# Side-chain requirements of a nanobody interface with an Asgard protein

## The starting design and its site

The starting design was a 121-residue nanobody (VHH), modelled against a dinitrogenase iron-molybdenum cofactor biosynthesis domain-containing protein from the Asgard group.

Target sequence: MKIEKTRFGSITIDGKKYSHDVYIFPNGQIEKRKKELSKPYSRGHTVLGPEEINLLLDQNPAVLVIGKGQYGSLPIPDRSRDILEDSGVIIIEDKLPVIIERLNKLLENKEKIAAILHVTC

Starting nanobody: QVQLVESGGGMVQPGGSLRLSCAASGFTFSSYLISWVRRAPGKGPEWVSYINPKGSRIDYADSVKGRFTISRDNAKNTLYLQMNSLKPEDTALYYCARLILTSSGELKYIWGQGTQVTVSS

Predicted starting complex, target first:
């Protein structure tokens, strides 16, 4: 699996363009982000809520990668931060354009990786 | 100094059982996800199992599911691997391991000298 490029609103993975946020699971599956799980915690814009964090952690990753949008604007509420800290999982987060190169390197190393990639702000 | 010391390996016939132990020191064991990793002769490291700090999230490689059981005793700073129904392909040097993110952004395991498990008739 290789993440080839990203632009505002999209990401290209293995030659396929996704015009929405995606999850990458440790088994290599790519799924559309379930933004509805974080809706109770948003105030007019998307956030990365605790239910989405638990969904990602339930994949039993060793590493969770968080692409926080092109400008790094994806909020992570305090409850989500608490769950991440208690998990013992290595957390790698940055702006989406920055995180891509690190994620590609991690994917080569066969580590159990989950990712959420936010493609807009 | 972070130290992980594995024990409990040995020689066993196919179908046999072994229980591995890992004594941890030099870090707050109860706060970290800990893994078992094995290295068969002439091969690179293979992830076997992990357990989160609370023991509420556990996973196994498909090759060992149903045969191996990971556990931890945080009061004793000790990780365990109960290995049942052992097969010749389980022959390897077994490590308990903590995955870290280096200052250069690379993932590395911290592990000890390992404990040898040999399964042959």

Residues are numbered sequentially along each chain, not by an antibody scheme. All structures were computed, and the effect of each swap was inferred from a prediction of interface quality, with nothing measured experimentally.

The nanobody's second complementarity-determining region (CDR2) faced a largely polar surface. Its Tyr50 hydrogen-bonded to target Asn60 and Pro61, while its Arg57 and Asp59 formed salt bridges with target Asp58 and Lys112, respectively. Framework residue Trp47 also rested against that lysine, and binder Leu33 and Pro53 covered target Gly88.

CDR3 laid Leu99, Leu101 and Leu107 across a hydrophobic patch formed by the target's strand residues Val63, Ile90 and Ile92 and its helical Leu106. Binder Glu106 and Tyr109 added polar links to target Lys105 and Glu111, respectively.

Each variant carried one swap in the nanobody and was compared with the parent sequence, meaning the best design up to that point. A swap was carried forward only if it improved the prediction.

## CDR2 and CDR3 across the polar and hydrophobic surfaces

Changing Asn52 to Gly in CDR2 was predicted to impair binding. The asparagine had only grazed target Ser87, and the variant could not be placed with confidence, so the contacts did not explain the loss. Glycine may have made the loop more flexible.

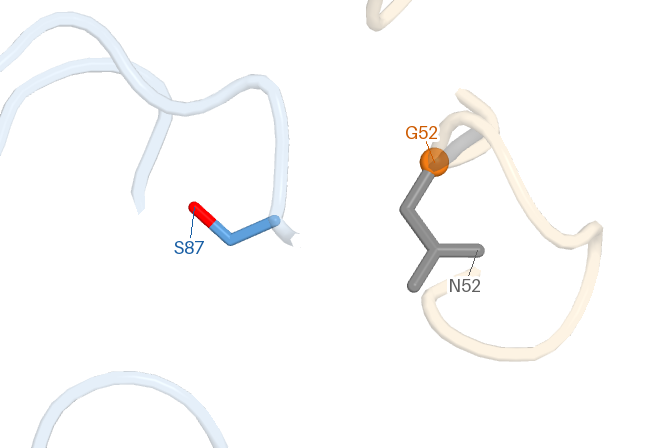
Asn52 to Gly beside target Ser87, with the old side chain in gray, the new residue in orange and the target in blue. Dashes in these pictures mark polar contacts in a single prediction; the text counts only contacts that most of the models share.

Gly105 to Ile, in CDR3, was predicted to be tolerated, without gain. Where glycine had just brushed target Arg102, isoleucine lay against Arg102, Lys105 and Leu106 of the target. There was evidently room for a larger residue, but the extra contact brought no advantage and the swap was not kept.

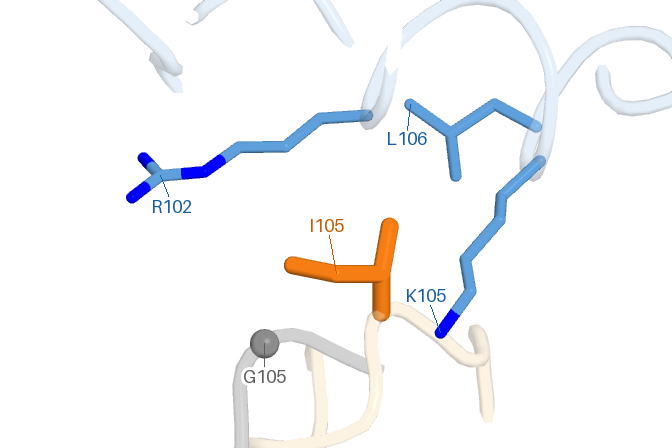
Gly105 to Ile with target Arg102, Lys105 and Leu106.

With Asp59 to Glu in CDR2, the modelled interaction became weaker. Aspartate had hydrogen-bonded to target Asn60 and paired with target Lys112, whereas the glutamate variant had no reliable pose. Since the charge was preserved, the added methylene group may have misplaced the carboxylate.

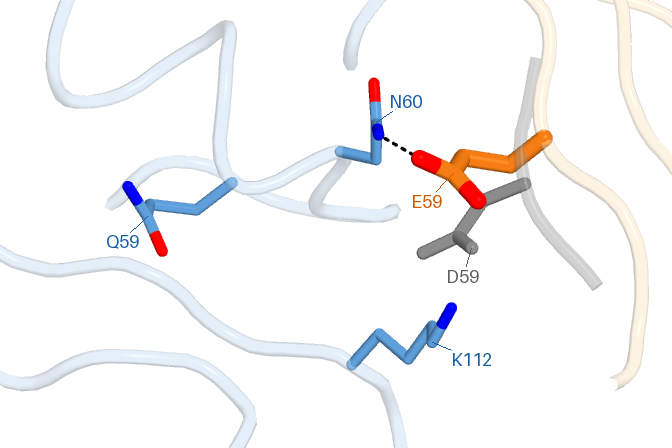
Asp59 to Glu with target Gln59, Asn60 and Lys112.

The CDR3 swap Leu101 to Val was predicted to be damaging. Leucine had rested on target Ile90 and Ile92. The shorter valine plausibly fell short of that surface, although the variant's placement was too uncertain to show this.

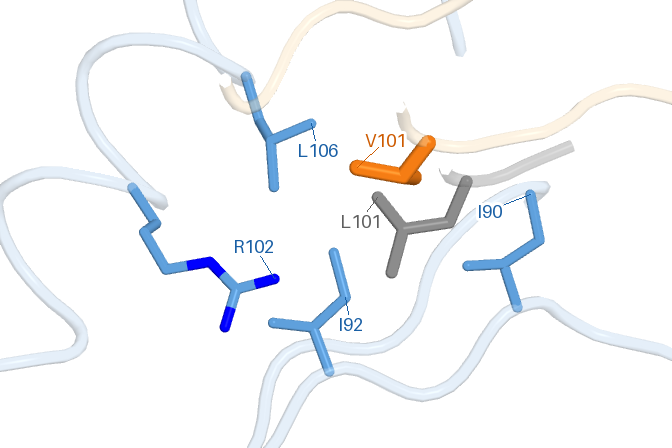
Leu101 to Val with target Ile90, Ile92, Arg102 and Leu106.

Leu101 to Ile also weakened the modelled interaction, and again no dependable pose emerged. Isoleucine matches leucine in size and is similarly hydrophobic, but it branches closer to the backbone. The fit against target Ile90 and Ile92 therefore seemed to depend on shape as well.

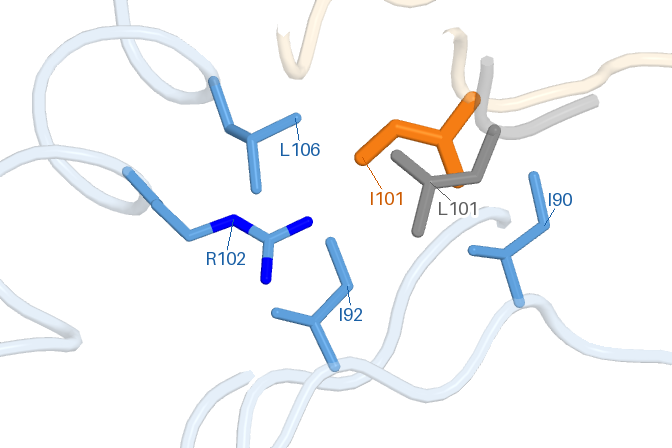
Leu101 to Ile with target Ile90, Ile92, Arg102 and Leu106.

In CDR2, Arg57 to Phe was predicted to impair binding. Arginine had engaged a target helix, hydrogen-bonding to Asn54, lying against Leu57 and forming a salt bridge with Asp58. The new contacts could not be established, but a phenyl ring can supply neither polar interaction, which probably accounted for the loss.

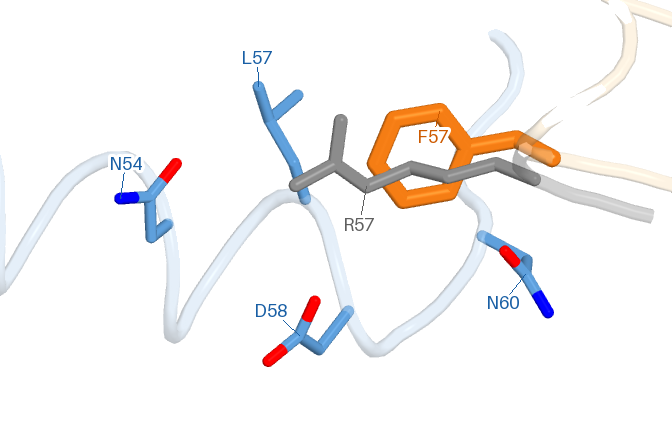
Arg57 to Phe with target Asn54, Leu57, Asp58 and Asn60.

Changing Tyr109 to Ile in CDR3 made the modelled interaction weaker. Tyrosine had donated a hydrogen bond to Glu111 in a target loop. The variant's position was uncertain, but isoleucine has no side-chain donor and was probably a poor partner for this carboxylate.

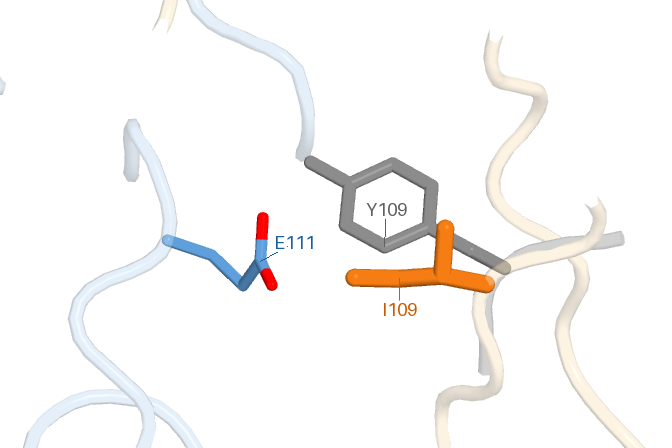
Tyr109 to Ile with target Glu111.

Leu101 to Arg was predicted to be severely damaging. The swap put a long, charged side chain where leucine had met target Ile90 and Ile92, and no trustworthy pose resulted. The cost of holding a charge against nonpolar residues could explain why it fared worse than valine or isoleucine.

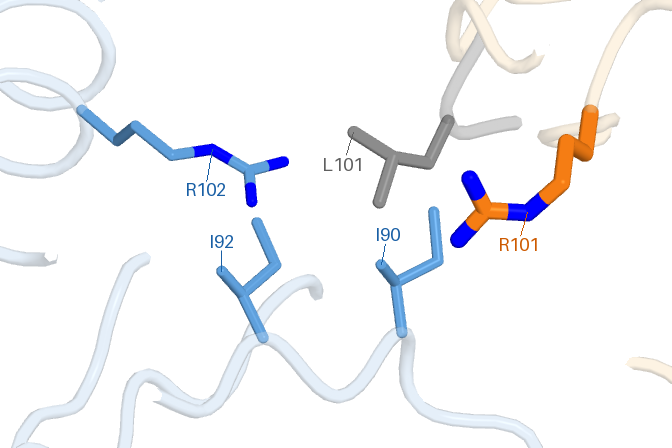
Leu101 to Arg, with the variant laid onto the earlier design's pose, beside target Ile90, Ile92 and Arg102.

## The periphery of CDR1 and CDR3

Ser31 to Asn, in CDR1, left the modelled interaction essentially unchanged. Both small polar residues made only glancing contact with target Gly88, consistent with a position that contributed little. The parent sequence retained serine.

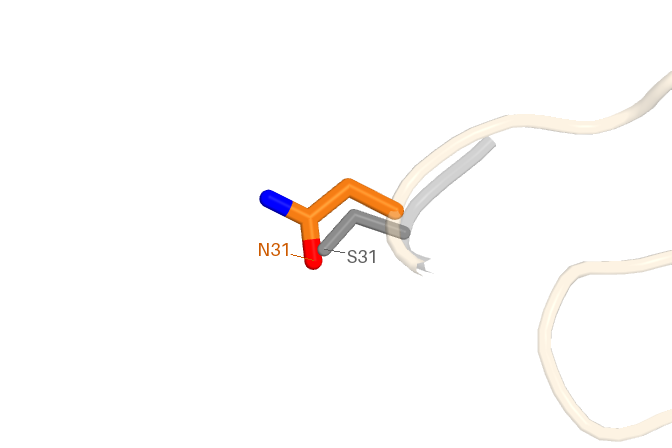
Ser31 to Asn, with no target residue close enough to be drawn.

Lys108 to Glu, in CDR3, was predicted to be advantageous, and the variant became the parent sequence. Neither residue held a steady contact with the target, so direct interactions did not explain the gain. The charge reversal might have suited the target's basic residues at a distance, or altered the preferred shape of the loop.

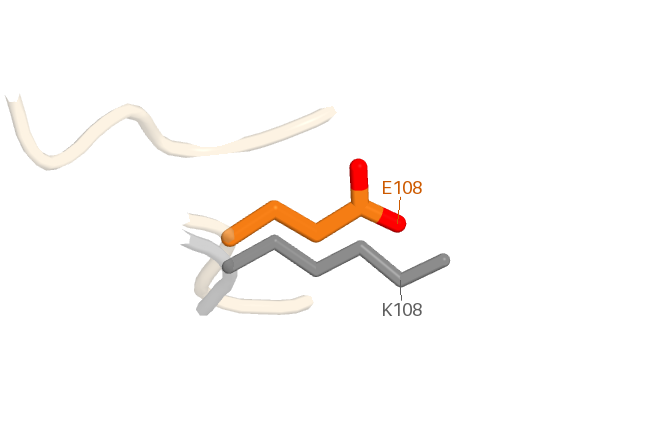
Lys108 to Glu, with no target residue near enough to be shown.

## The target's Asn60 and Lys112 loops and the adjoining patch

Changing Tyr50 to Gln in CDR2 was predicted to improve binding greatly. Tyrosine had lain against target Asn60 and Pro61 and hydrogen-bonded to the backbone of both. Glutamine kept the backbone bond to Asn60, gave up Pro61 and settled against target Lys112. A slimmer, flexible polar side chain may have fitted better between these two target loops. The swap joined Glu108 in the parent sequence.

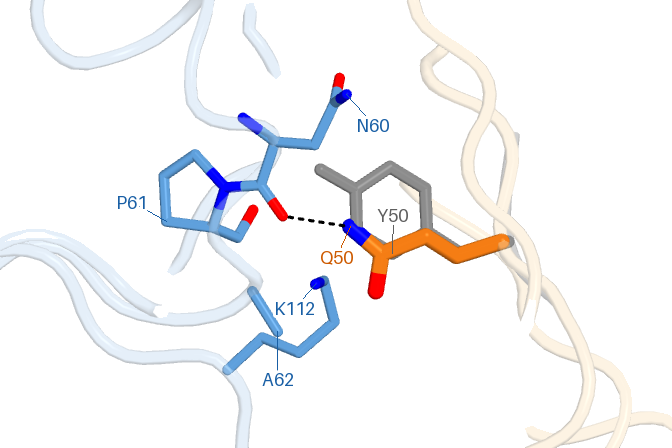
Tyr50 to Gln with target Asn60, Pro61, Ala62 and Lys112.

With Leu107 to Tyr in CDR3, the modelled interaction became much weaker. Leucine had contacted target Val63, Leu106 and Glu111. Tyrosine kept only Leu106 of these, reaching instead to target Ile92 and hydrogen-bonding to target Arg102. Meanwhile, binder Leu101 lost its packing against both target Ile90 and Ile92, suggesting that the ring had displaced its neighbour. A new backbone hydrogen bond between binder Leu33 and target Gly88 did not compensate.

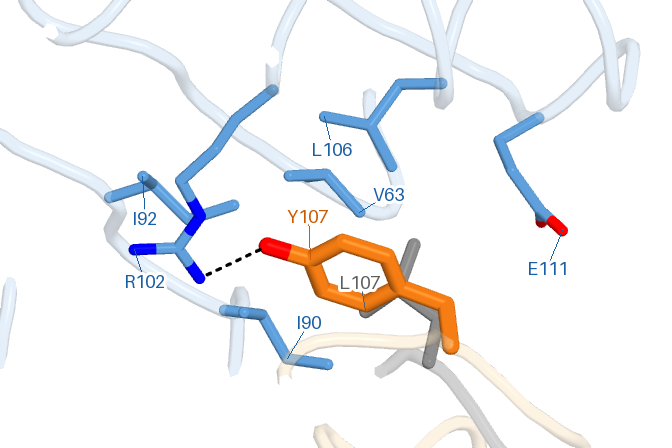
Leu107 to Tyr with target Val63, Ile90, Ile92, Arg102, Leu106 and Glu111.

Asp59 to Asn was predicted to be highly damaging. The amide still touched target Asn60, but the salt bridge to target Lys112 was gone, and binder Gln50 lost its hold on both residues. Elsewhere in CDR2, Asn52 replaced Pro53 against target Ser87 and bonded to the backbone of target Asp86. Because asparagine is nearly the same size as aspartate, the result pointed to the charge as an anchor for this loop.

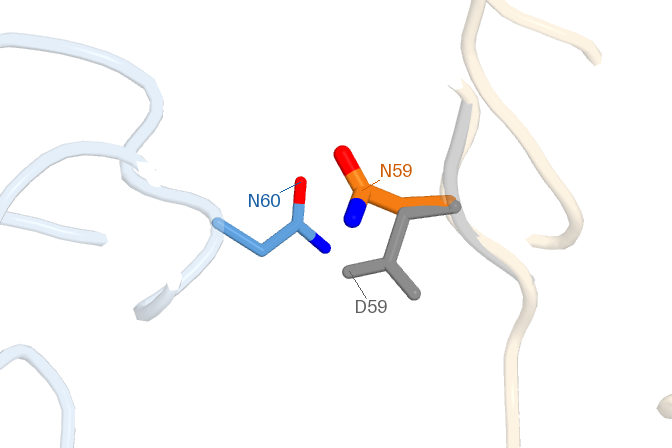
Asp59 to Asn beside target Asn60, with the old binder laid onto the new pose.

The swap Leu101 to Glu weakened the modelled interaction. Glutamate formed a salt bridge with target Arg102 but gave up the packing against target Ile90 and Ile92. The ion pair was apparently worth less than the close hydrophobic fit of leucine.

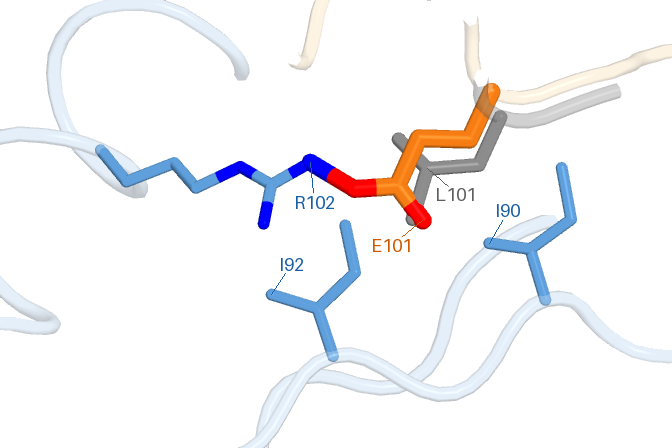
Leu101 to Glu with target Ile90, Ile92 and Arg102.

Nearby in CDR3, Leu99 to Val was predicted to impair binding. Leucine had spanned target Ile90 and Glu111, whereas valine reached only Ile90. The longer side chain seemed necessary to cover both the strand and the adjacent loop.

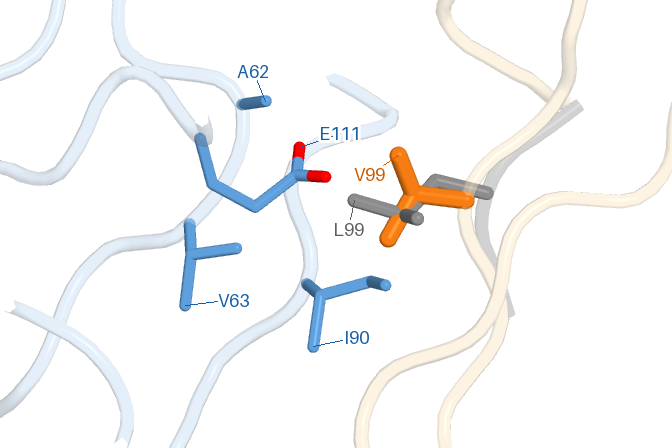
Leu99 to Val with target Ala62, Val63, Ile90 and Glu111.

When Asp59 to Glu was made in the parent sequence now carrying Gln50 and Glu108, the modelled interaction became far weaker. Glutamate touched and hydrogen-bonded to target Asn60 but made no salt bridge with target Lys112, which also lost contact with binder Gln50. Negative charge alone was thus insufficient, and probably had to be presented at the shorter reach of aspartate.

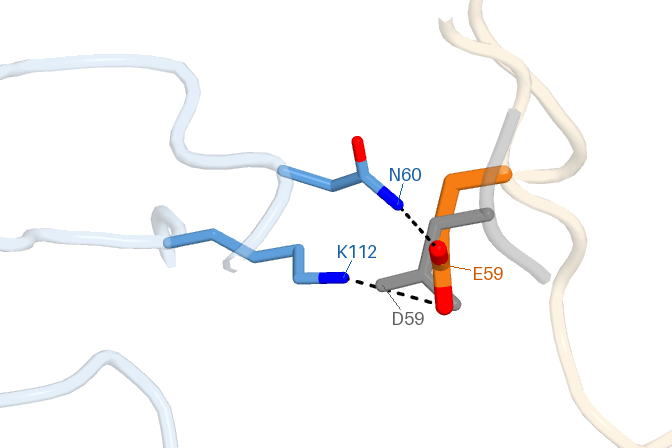
Asp59 to Glu with target Asn60 and Lys112.

Tyr109 to Lys was predicted to be tolerated, with no advantage, and was not carried forward. A salt bridge to target Glu111 replaced the hydrogen bond and packing of tyrosine, while binder Leu33 lost contact with target Gly88. Together with the earlier isoleucine variant, this suggested that a polar partner for the carboxylate mattered more than an aromatic ring.

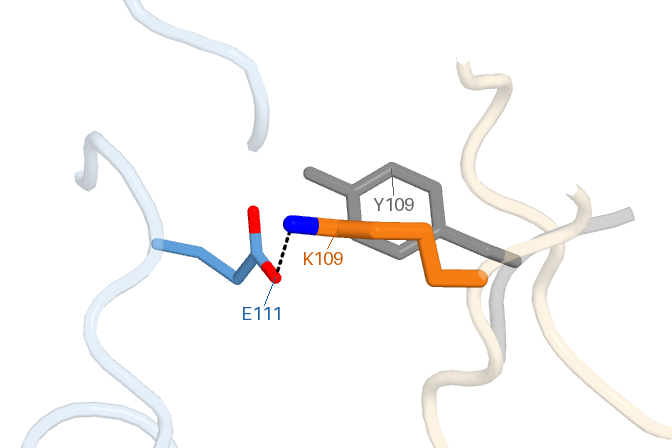
Tyr109 to Lys with target Glu111.

Changing Asp59 to Met was predicted to impair binding severely. Methionine remained against target Asn60 but could not form the salt bridge with target Lys112, and binder Gln50 again parted from that lysine. New contacts from binder Lys54 to target Asp86 and from binder Leu99 to target Ala62 did not make up the difference. As with asparagine and glutamate, losing the hold on Lys112 was the likely cause.

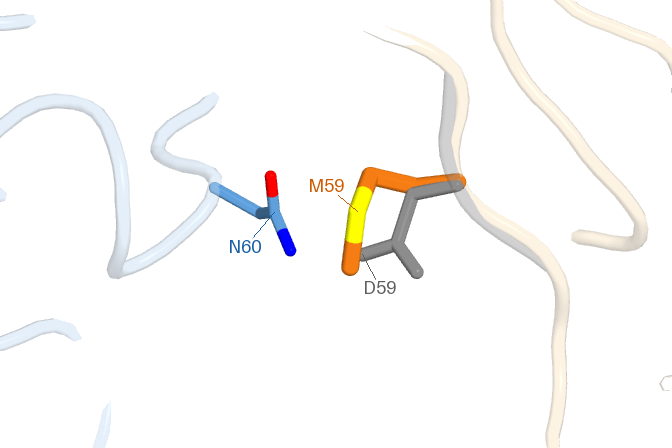
Asp59 to Met beside target Asn60, with the old binder laid onto the new pose.

## The interface as a whole

The best design combined Tyr50 to Gln with Lys108 to Glu. Its modelled interaction was far stronger than that of the starting design, although the interface was predicted with only moderate confidence.

Final nanobody: QVQLVESGGGMVQPGGSLRLSCAASGFTFSSYLISWVRRAPGKGPEWVSQINPKGSRIDYADSVKGRFTISRDNAKNTLYLQMNSLKPEDTALYYCARLILTSSGELEYIWGQGTQVTVSS

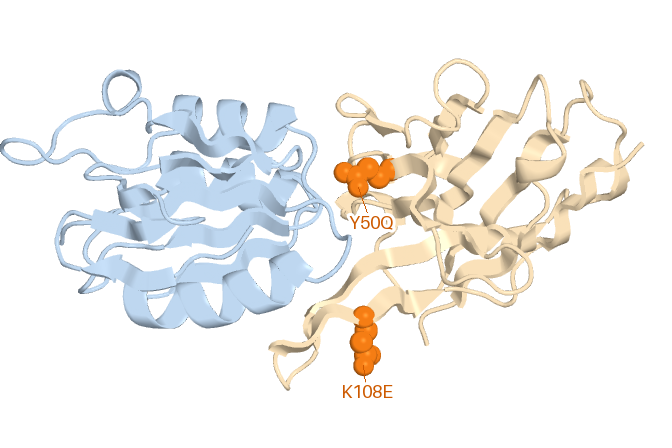
The final complex, with the target in pale blue, the binder in pale orange and the changed side chains, Gln50 and Glu108, as orange spheres.

On the polar surface, the predictions favored aspartate at binder position 59, paired with target Lys112, and disfavored both longer and uncharged replacements. They preferred glutamine to tyrosine at position 50, where it linked the same lysine to the backbone of target Asn60. At position 57 they preferred arginine, facing target Asn54 and Asp58, to a nonpolar ring.

On the hydrophobic patch, they favored leucines at binder positions 99, 101 and 107, flanked at 109 by a residue able to bond with target Glu111, either tyrosine or lysine. Glutamate was preferred to lysine at 108 despite making no steady contact, while positions 31 and 105 each accepted the one alternative tried. The changes to avoid in the binder, according to these predictions, were glycine at 52, loss of aspartate at 59, beta-branched residues at 99 or 101, charge at 101, a bulky ring at 107 and a nonpolar side chain at 57 or 109.